A tyrosine on a surface loop marks one end of the binding site on the target, a bacterial polymerase nucleotidyl transferase domain-containing protein. At the other end, a helix presents leucines and a phenylalanine beside a group of positively charged side chains. A 94-residue minibinder spans the site with its second and third helices. All structures and outcomes described here are model predictions, not experimental results.

Target sequence: MKRTDIDELRDKIIDTLKPWGVRKVALFGSVARGEESSESDIDILVQFKEPIGLFALARLKRSLSEKLGRNVDLVTEGALSPYIRPFVERGEIAFLSMR

Starting binder sequence: SSLADALKAASKALTYIRKKAKELQAKVDSPEKVTEADFKLFAYMGKLLLDRADEVMTAGGGTKKGKKKLKELQALMNYLVKLRKQATAKANAQ

Predicted starting complex, target first:
């Protein structure tokens, strides 16, 4: 993926996530490594400042997919996905990291 | 897909996840080490619950049957979060 394509993707993701109280947002997987096809899922890691419920997560996943025009594989850091963190060291593109 | 299809898929996922959670709980309560594969399974189950909730919400989340199924999915998610915390604590002690 070209740098300008990643910048556009980042802007859409951040705009969608703004009202959700996020601590960390990162793009990972094939898209982050530049190995994606036009039909690849977009892998997004999100850490929230406060826990959100399953229904809110489902609505967010839907909203991101619609905004981006591609299916989003939404993964939350911490709760059920402790092994996502190593992707930061393997080519993850972090958009937002807050305490 | 139709509400009936979404409800059926959610029920299948609940059955699968309940079985795996029981196995993981037993592992956490035993001397057996928790592994990377176990944590990948937690991640998979979380994604499966999210996808099934999305499908039920889209197909008929406001219906009586939809609301009931969503409550079941949410309850199992809450349990998995607690179980995963136990698994993490065990892994850190290994």

Each mutant is made from the working design, the best binder sequence at that point, and is compared with it.

Q74M replaces a glutamine on binder helix 3 that rests against target Phe55. Introducing it gives a large decline in predicted binding, and the mutant cannot be placed on the target with confidence. Methionine would ordinarily suit an aromatic neighbor, so the cause is unclear. The starting sequence remains the working design.

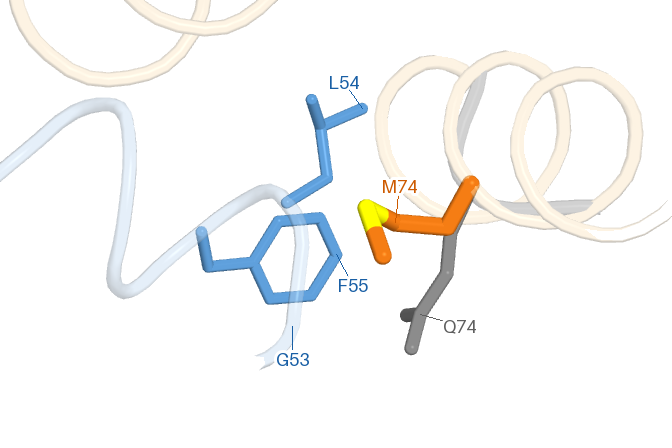
Q74M, laid onto the earlier design's pose near target Gly53, Leu54 and Phe55, with the old side chain in gray, the new one in orange and target residues in blue. Here and below, any dashes link polar atoms that lie close in one sampled model; the discussion ignores those that don't recur across predictions.

F39K changes the helix 2 phenylalanine that lies against Pro82 and Tyr83 of the target loop. For this substitution, the computed binding verdict is unfavorable. No reliable pose emerges. An aromatic ring offers a flat face to proline and tyrosine, which a flexible, charged lysine probably cannot reproduce, and Phe39 stays.

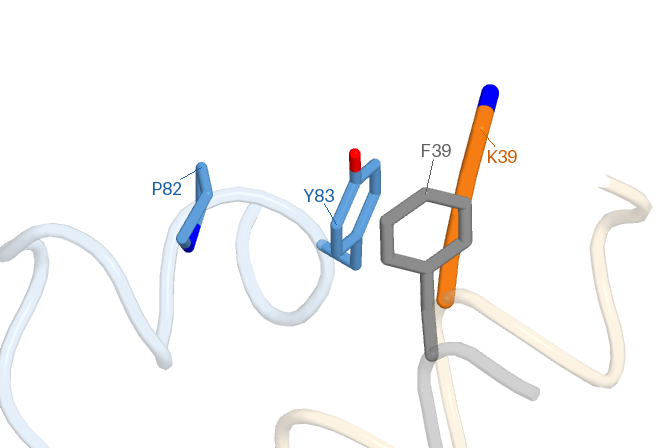
F39K beside target Pro82 and Tyr83.

R84M acts on a helix 3 arginine that hydrogen bonds to the backbone of target Ala79 and contacts target Ala79, Leu80 and Pro82. All told, the mutant is predicted to bind more weakly. Its placement is uncertain, but methionine cannot donate a hydrogen bond to a backbone carbonyl, a plausible reason for the loss. The arginine is retained.

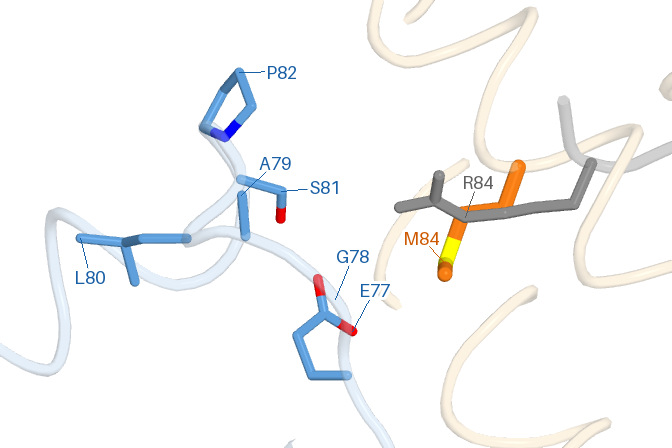
R84M with the target segment from Glu77 to Pro82.

M77W exchanges the helix 3 methionine that touches target Leu54 and Leu80. Making this substitution yields a large improvement in predicted binding. Trp77 sits against target Leu54 and Leu57, while binder Arg84 gains a contact with target Gly78 and, like binder Phe42, loses its contact with target Leu80. The broad indole ring likely fills the space beside the helical leucines better than methionine does. This mutant becomes the working design.

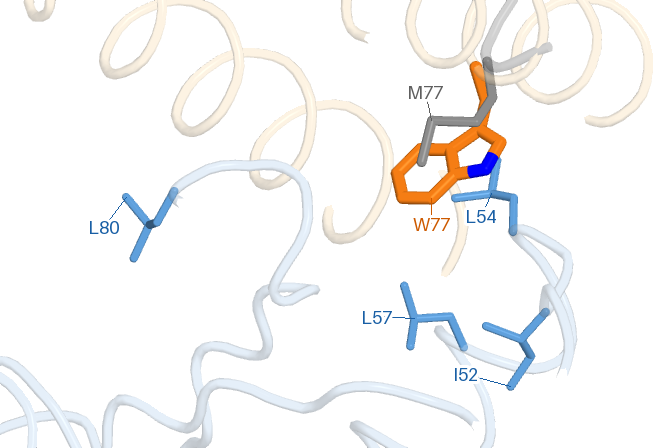
M77W among target Ile52, Leu54, Leu57 and Leu80.

L50W alters a helix 2 leucine surrounded by target Leu54, Leu57, Ala58, Lys61 and Leu74. Here the modelled verdict on binding is strongly unfavorable, and no dependable complex is obtained. Leucine already has close neighbors on several sides, so tryptophan probably exceeds the available room. The substitution is dropped.

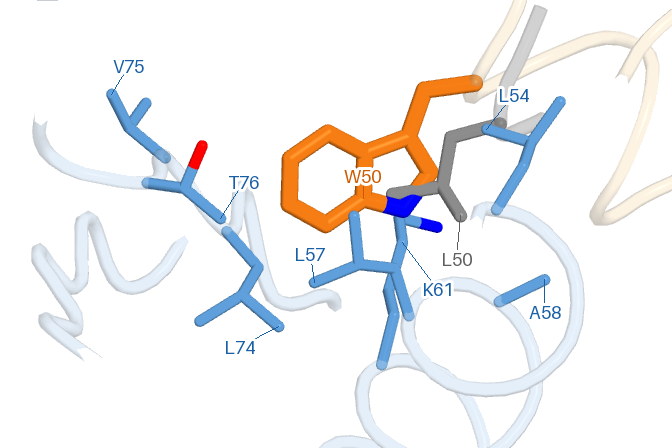
L50W with target Leu54, Leu57, Ala58, Lys61 and Leu74.

T58V replaces a helix 2 threonine that hydrogen bonds to target Arg62. Overall, the mutant is expected to bind about as well as the working design. Valine, similar in shape but lacking the hydroxyl, only grazes Arg62, and binder Met57 loses contact with target Arg59. The hydrogen bond appears to add little, perhaps because water competes for it. With no gain, Thr58 stays.

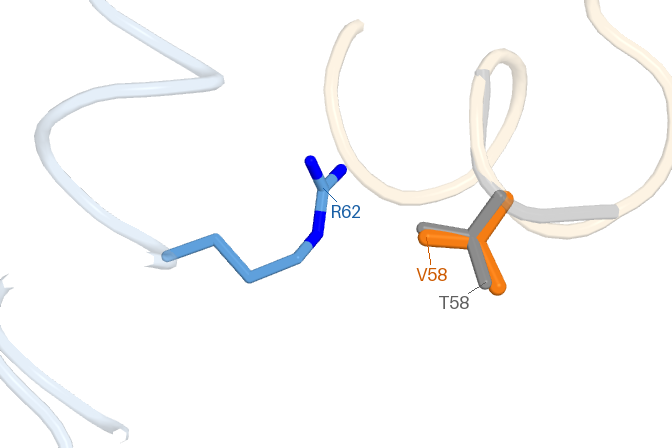
T58V next to target Arg62.

E36V changes a helix 2 glutamate that leans on target Tyr83. Introducing it produces essentially no shift in predicted binding. Val36 reaches target Tyr83 and Phe87, and binder Val34, Ala91 and Gln94 also pick up Tyr83. Meanwhile, binder Asp51 loses its salt bridge to target Lys61, and binder Arg84 its packing against target Ala79. These changes may cancel, and the substitution is not adopted.

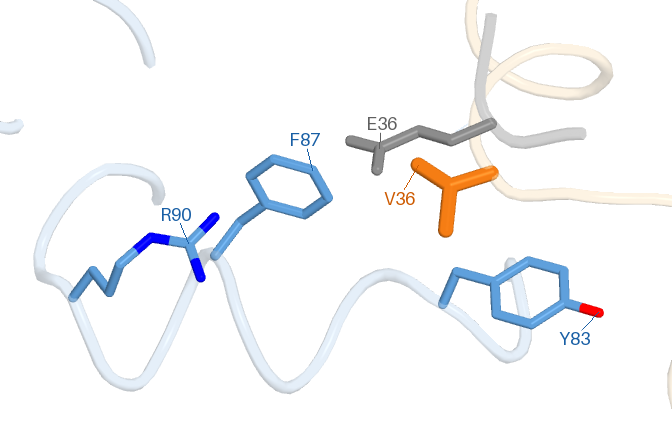
E36V with target Tyr83, Phe87 and Arg90.

L73W involves a helix 3 leucine in only marginal contact with target Leu54. The predicted effect on binding is strongly unfavorable. Trp73 is just as marginal a contact, and packing is lost between binder Leu50 and target Leu54, binder Gln74 and target Phe55, and binder Arg84 and target Gly78. Although Arg84 gains a salt bridge to target Glu77, the added bulk seems to unsettle the neighboring interface. Leu73 is kept.

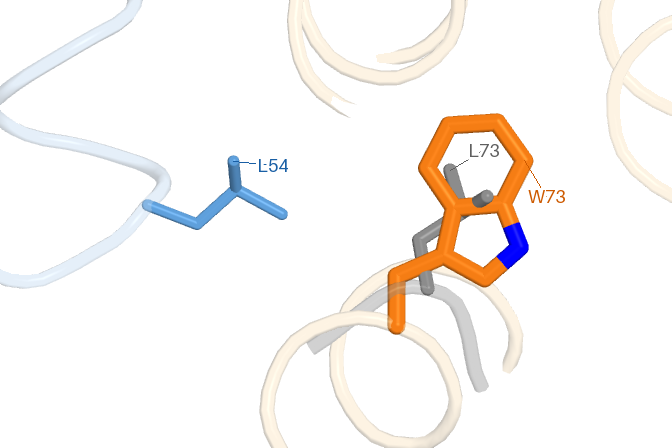
L73W near target Leu54.

Q74V returns to the binder glutamine that meets target Phe55. On balance, this mutant is predicted to bind no differently. Val74 contacts target Leu54 instead, and binder Trp77 and Leu80 both reach target Leu80, while a few contacts elsewhere lapse, including that of binder Glu36 with target Tyr83. The glutamine amide thus appears dispensable when a compact side chain replaces it. The working design is unchanged.

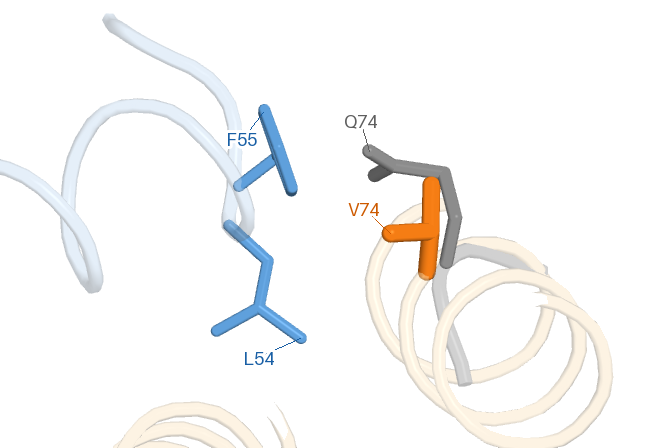
Q74V beside target Leu54 and Phe55.

M57D replaces a helix 2 methionine lying across target Phe55 and Arg59. The substitution brings a decline in computed binding. Asp57 forms a salt bridge with target Arg62, but binder Thr58 loses its hydrogen bond to that arginine, and neither binder position 57 nor Gln74 still covers Phe55. The new charge pair probably fails to repay the lost nonpolar packing, so Met57 remains.

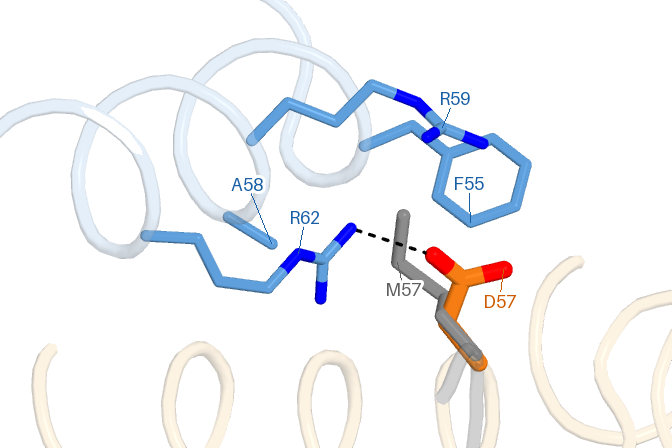
M57D with target Phe55, Ala58, Arg59 and Arg62.

L49D changes a helix 2 leucine that only brushes target Leu54. In this case, the predicted binding verdict is favorable. Asp49 hardly touches Leu54 either, so its own contacts do not explain the gain. Elsewhere, binder Val34 gains a backbone hydrogen bond to target Tyr83 and binder Phe39 reaches target Ser81, while binder Lys47 gives up a salt bridge to target Asp73. An added negative charge may suit the basic target helix. The working design is now M77W+L49D.

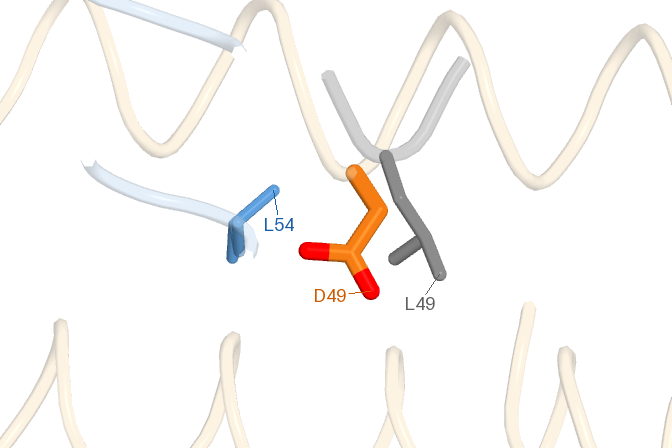
L49D near target Leu54.

Q74K puts lysine in place of the helix 3 glutamine beside target Phe55. All told, the mutant is expected to bind far more weakly. Lys74 still touches Phe55, and the contacts offer no explanation. Positive charge may be unwelcome near the basic target helix, but uncharged methionine also fares badly here while valine is tolerated, suggesting a poor fit for long, unbranched side chains. Gln74 stays.

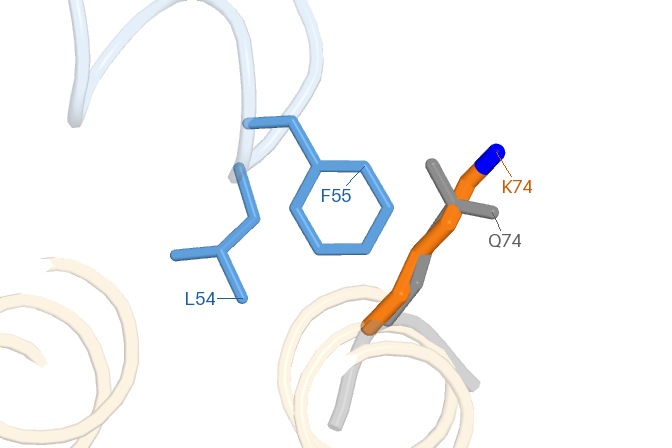
Q74K with target Leu54 and Phe55.

L50I swaps in an isomer of the binder leucine that now contacts target Leu54, Leu57, Ala58 and Lys61. Introducing it leaves predicted binding about where it was. Ile50 keeps only the Leu54 and Lys61 contacts, which suggests that an aliphatic side chain of this size matters more than its exact set of neighbors. The working design retains leucine.

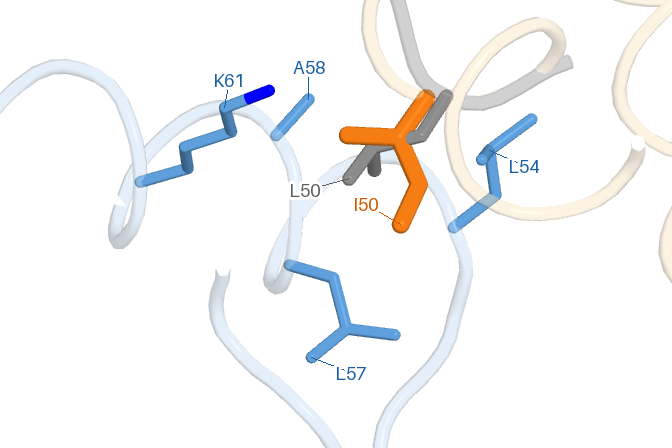
L50I among target Leu54, Leu57, Ala58 and Lys61.

E36P revisits the binder glutamate next to target Tyr83. The computed verdict on binding is neutral. Pro36 maintains that contact, and binder Ala91 also meets the tyrosine. Proline is often tolerated near the start of a helix, and this result, with that for valine, implies that the negative charge is not needed. The substitution is not carried forward.

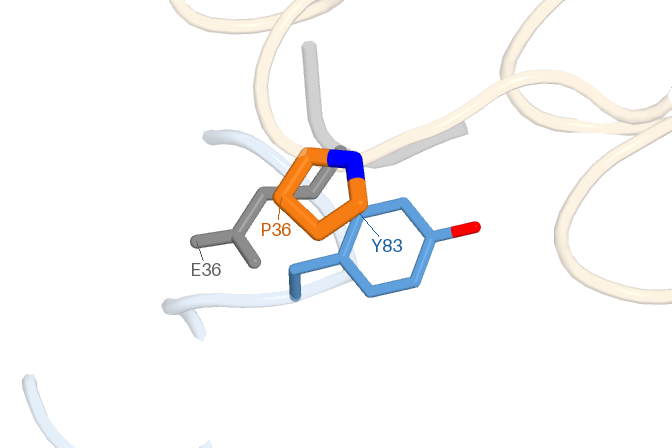
E36P beside target Tyr83.

F39W changes the binder ring that now spans target Ser81, Pro82 and Tyr83. Taken as a whole, the mutant is modelled to bind more weakly. Trp39 touches the same residues, but binder Glu36 parts from Tyr83 and binder Met57 from target Arg59. The larger ring may shift how helix 2 sits on the target, and the mutant is set aside.

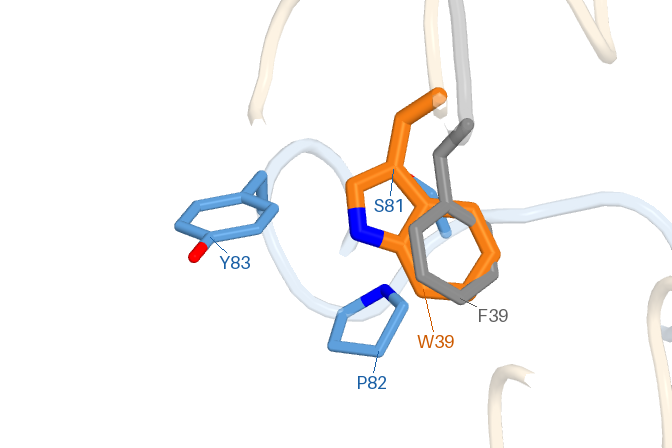
F39W against target Ser81, Pro82 and Tyr83.

F39H places histidine at the same binder position, where phenylalanine covers target Ser81 through Tyr83. What follows is a steep fall in predicted binding. His39 keeps Ser81 and Tyr83 but loses Pro82. A smaller, more polar ring is probably a poor partner for the nonpolar face of proline, and Phe39 is retained.

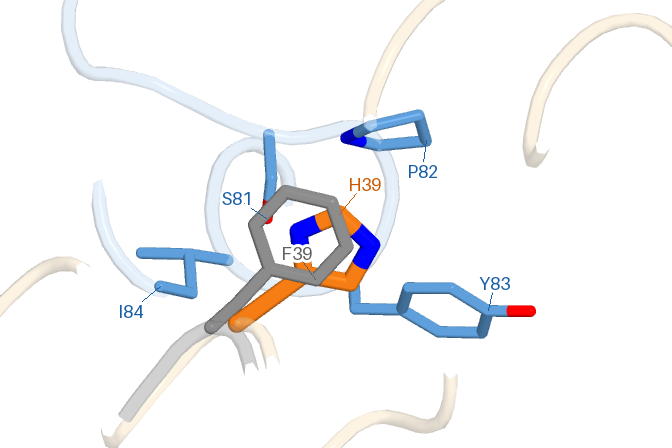
F39H with target Ser81, Pro82, Tyr83 and Ile84.

D51S replaces the helix 2 aspartate that forms a salt bridge with target Lys61. For this mutant, the modelled binding verdict is strongly unfavorable. Ser51 makes no persistent contact with the target, and binder Thr58 no longer packs against target Arg62. The charge pair likely helps hold this part of helix 2, although its loss in E36V, which keeps the aspartate, is tolerated. The negative charge itself may therefore matter, and Asp51 stays.

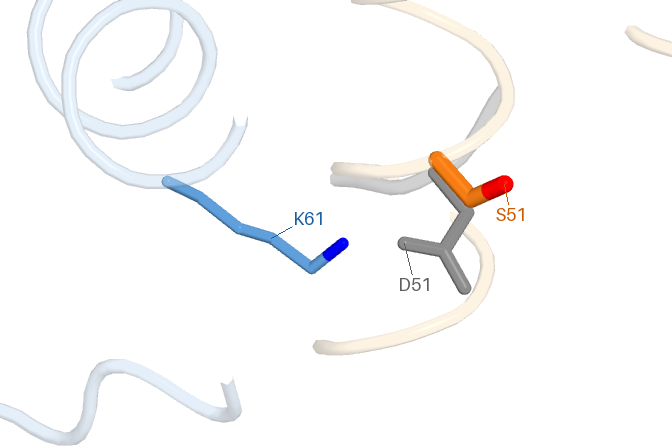
D51S next to target Lys61.

W77V exchanges the helix 3 tryptophan seated on target Leu54 and Leu57. Altogether, the mutant is predicted to bind much more weakly, and its position on the target cannot be established. Valine is presumably too short to fill the space, consistent with the advantage of tryptophan over methionine. Trp77 is kept.

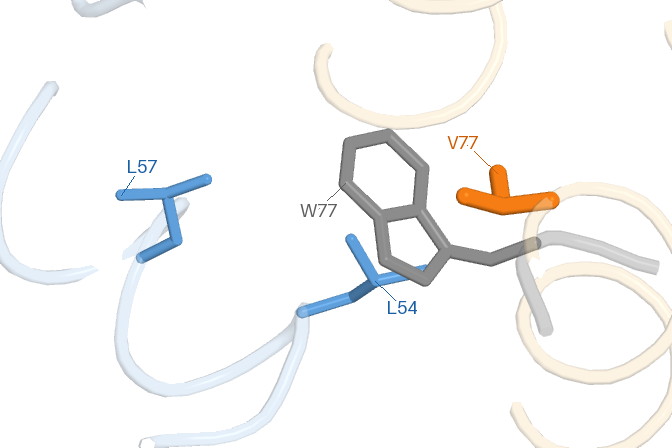
W77V beside target Leu54 and Leu57.

F39Y adds a hydroxyl to the binder phenylalanine facing target Ser81, Pro82 and Tyr83. Introducing it lowers predicted binding. Tyr39 has the same neighbors, so the contacts do not account for the difference. The hydroxyl may be costly to bury or may crowd the loop, and the substitution is not adopted.

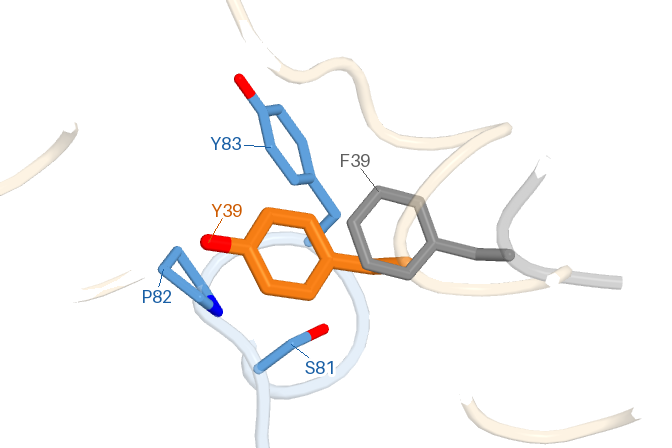
F39Y against target Ser81, Pro82 and Tyr83.

The best design in the series is M77W+L49D, which has a confidently modelled interface and is predicted to bind far better than the starting sequence.

Final binder sequence: SSLADALKAASKALTYIRKKAKELQAKVDSPEKVTEADFKLFAYMGKLDLDRADEVMTAGGGTKKGKKKLKELQALWNYLVKLRKQATAKANAQ

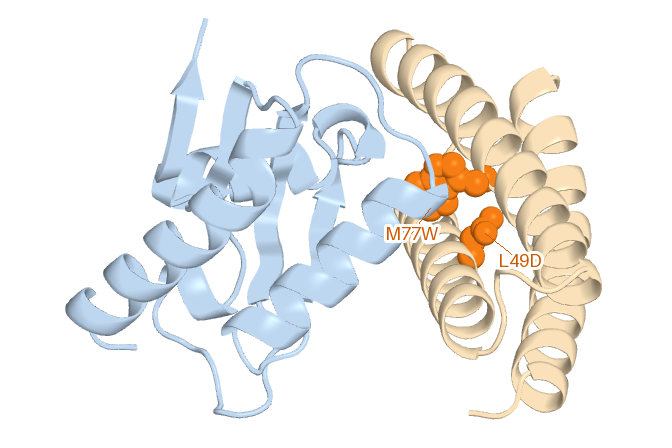
The final complex, with the target in pale blue, the binder in pale orange and the side chains changed by M77W+L49D as orange spheres.

The predictions favor a binder that covers the nonpolar face of the target helix with side chains sized to each position. Binder position 77 does best with a large aromatic, tryptophan, against target Leu54 and Leu57. Position 50 suits leucine or isoleucine, and tryptophan is best avoided there and at position 73. Beside target Phe55, methionine is preferred to aspartate at binder position 57, and position 74 accepts glutamine or valine but not methionine or lysine. On the target loop at Pro82 and Tyr83, binder position 39 favors phenylalanine over lysine and over larger or more polar rings.

Among the polar contacts, the predictions favor keeping binder Asp51 opposite target Lys61 and binder Arg84 within hydrogen-bonding reach of the target backbone at Gly78 and Ala79. Aspartate is also preferred to leucine at binder position 49, on the rim of the interface. Binder positions 36 and 58 are more permissive, accepting the substitutions tried with little change in predicted binding.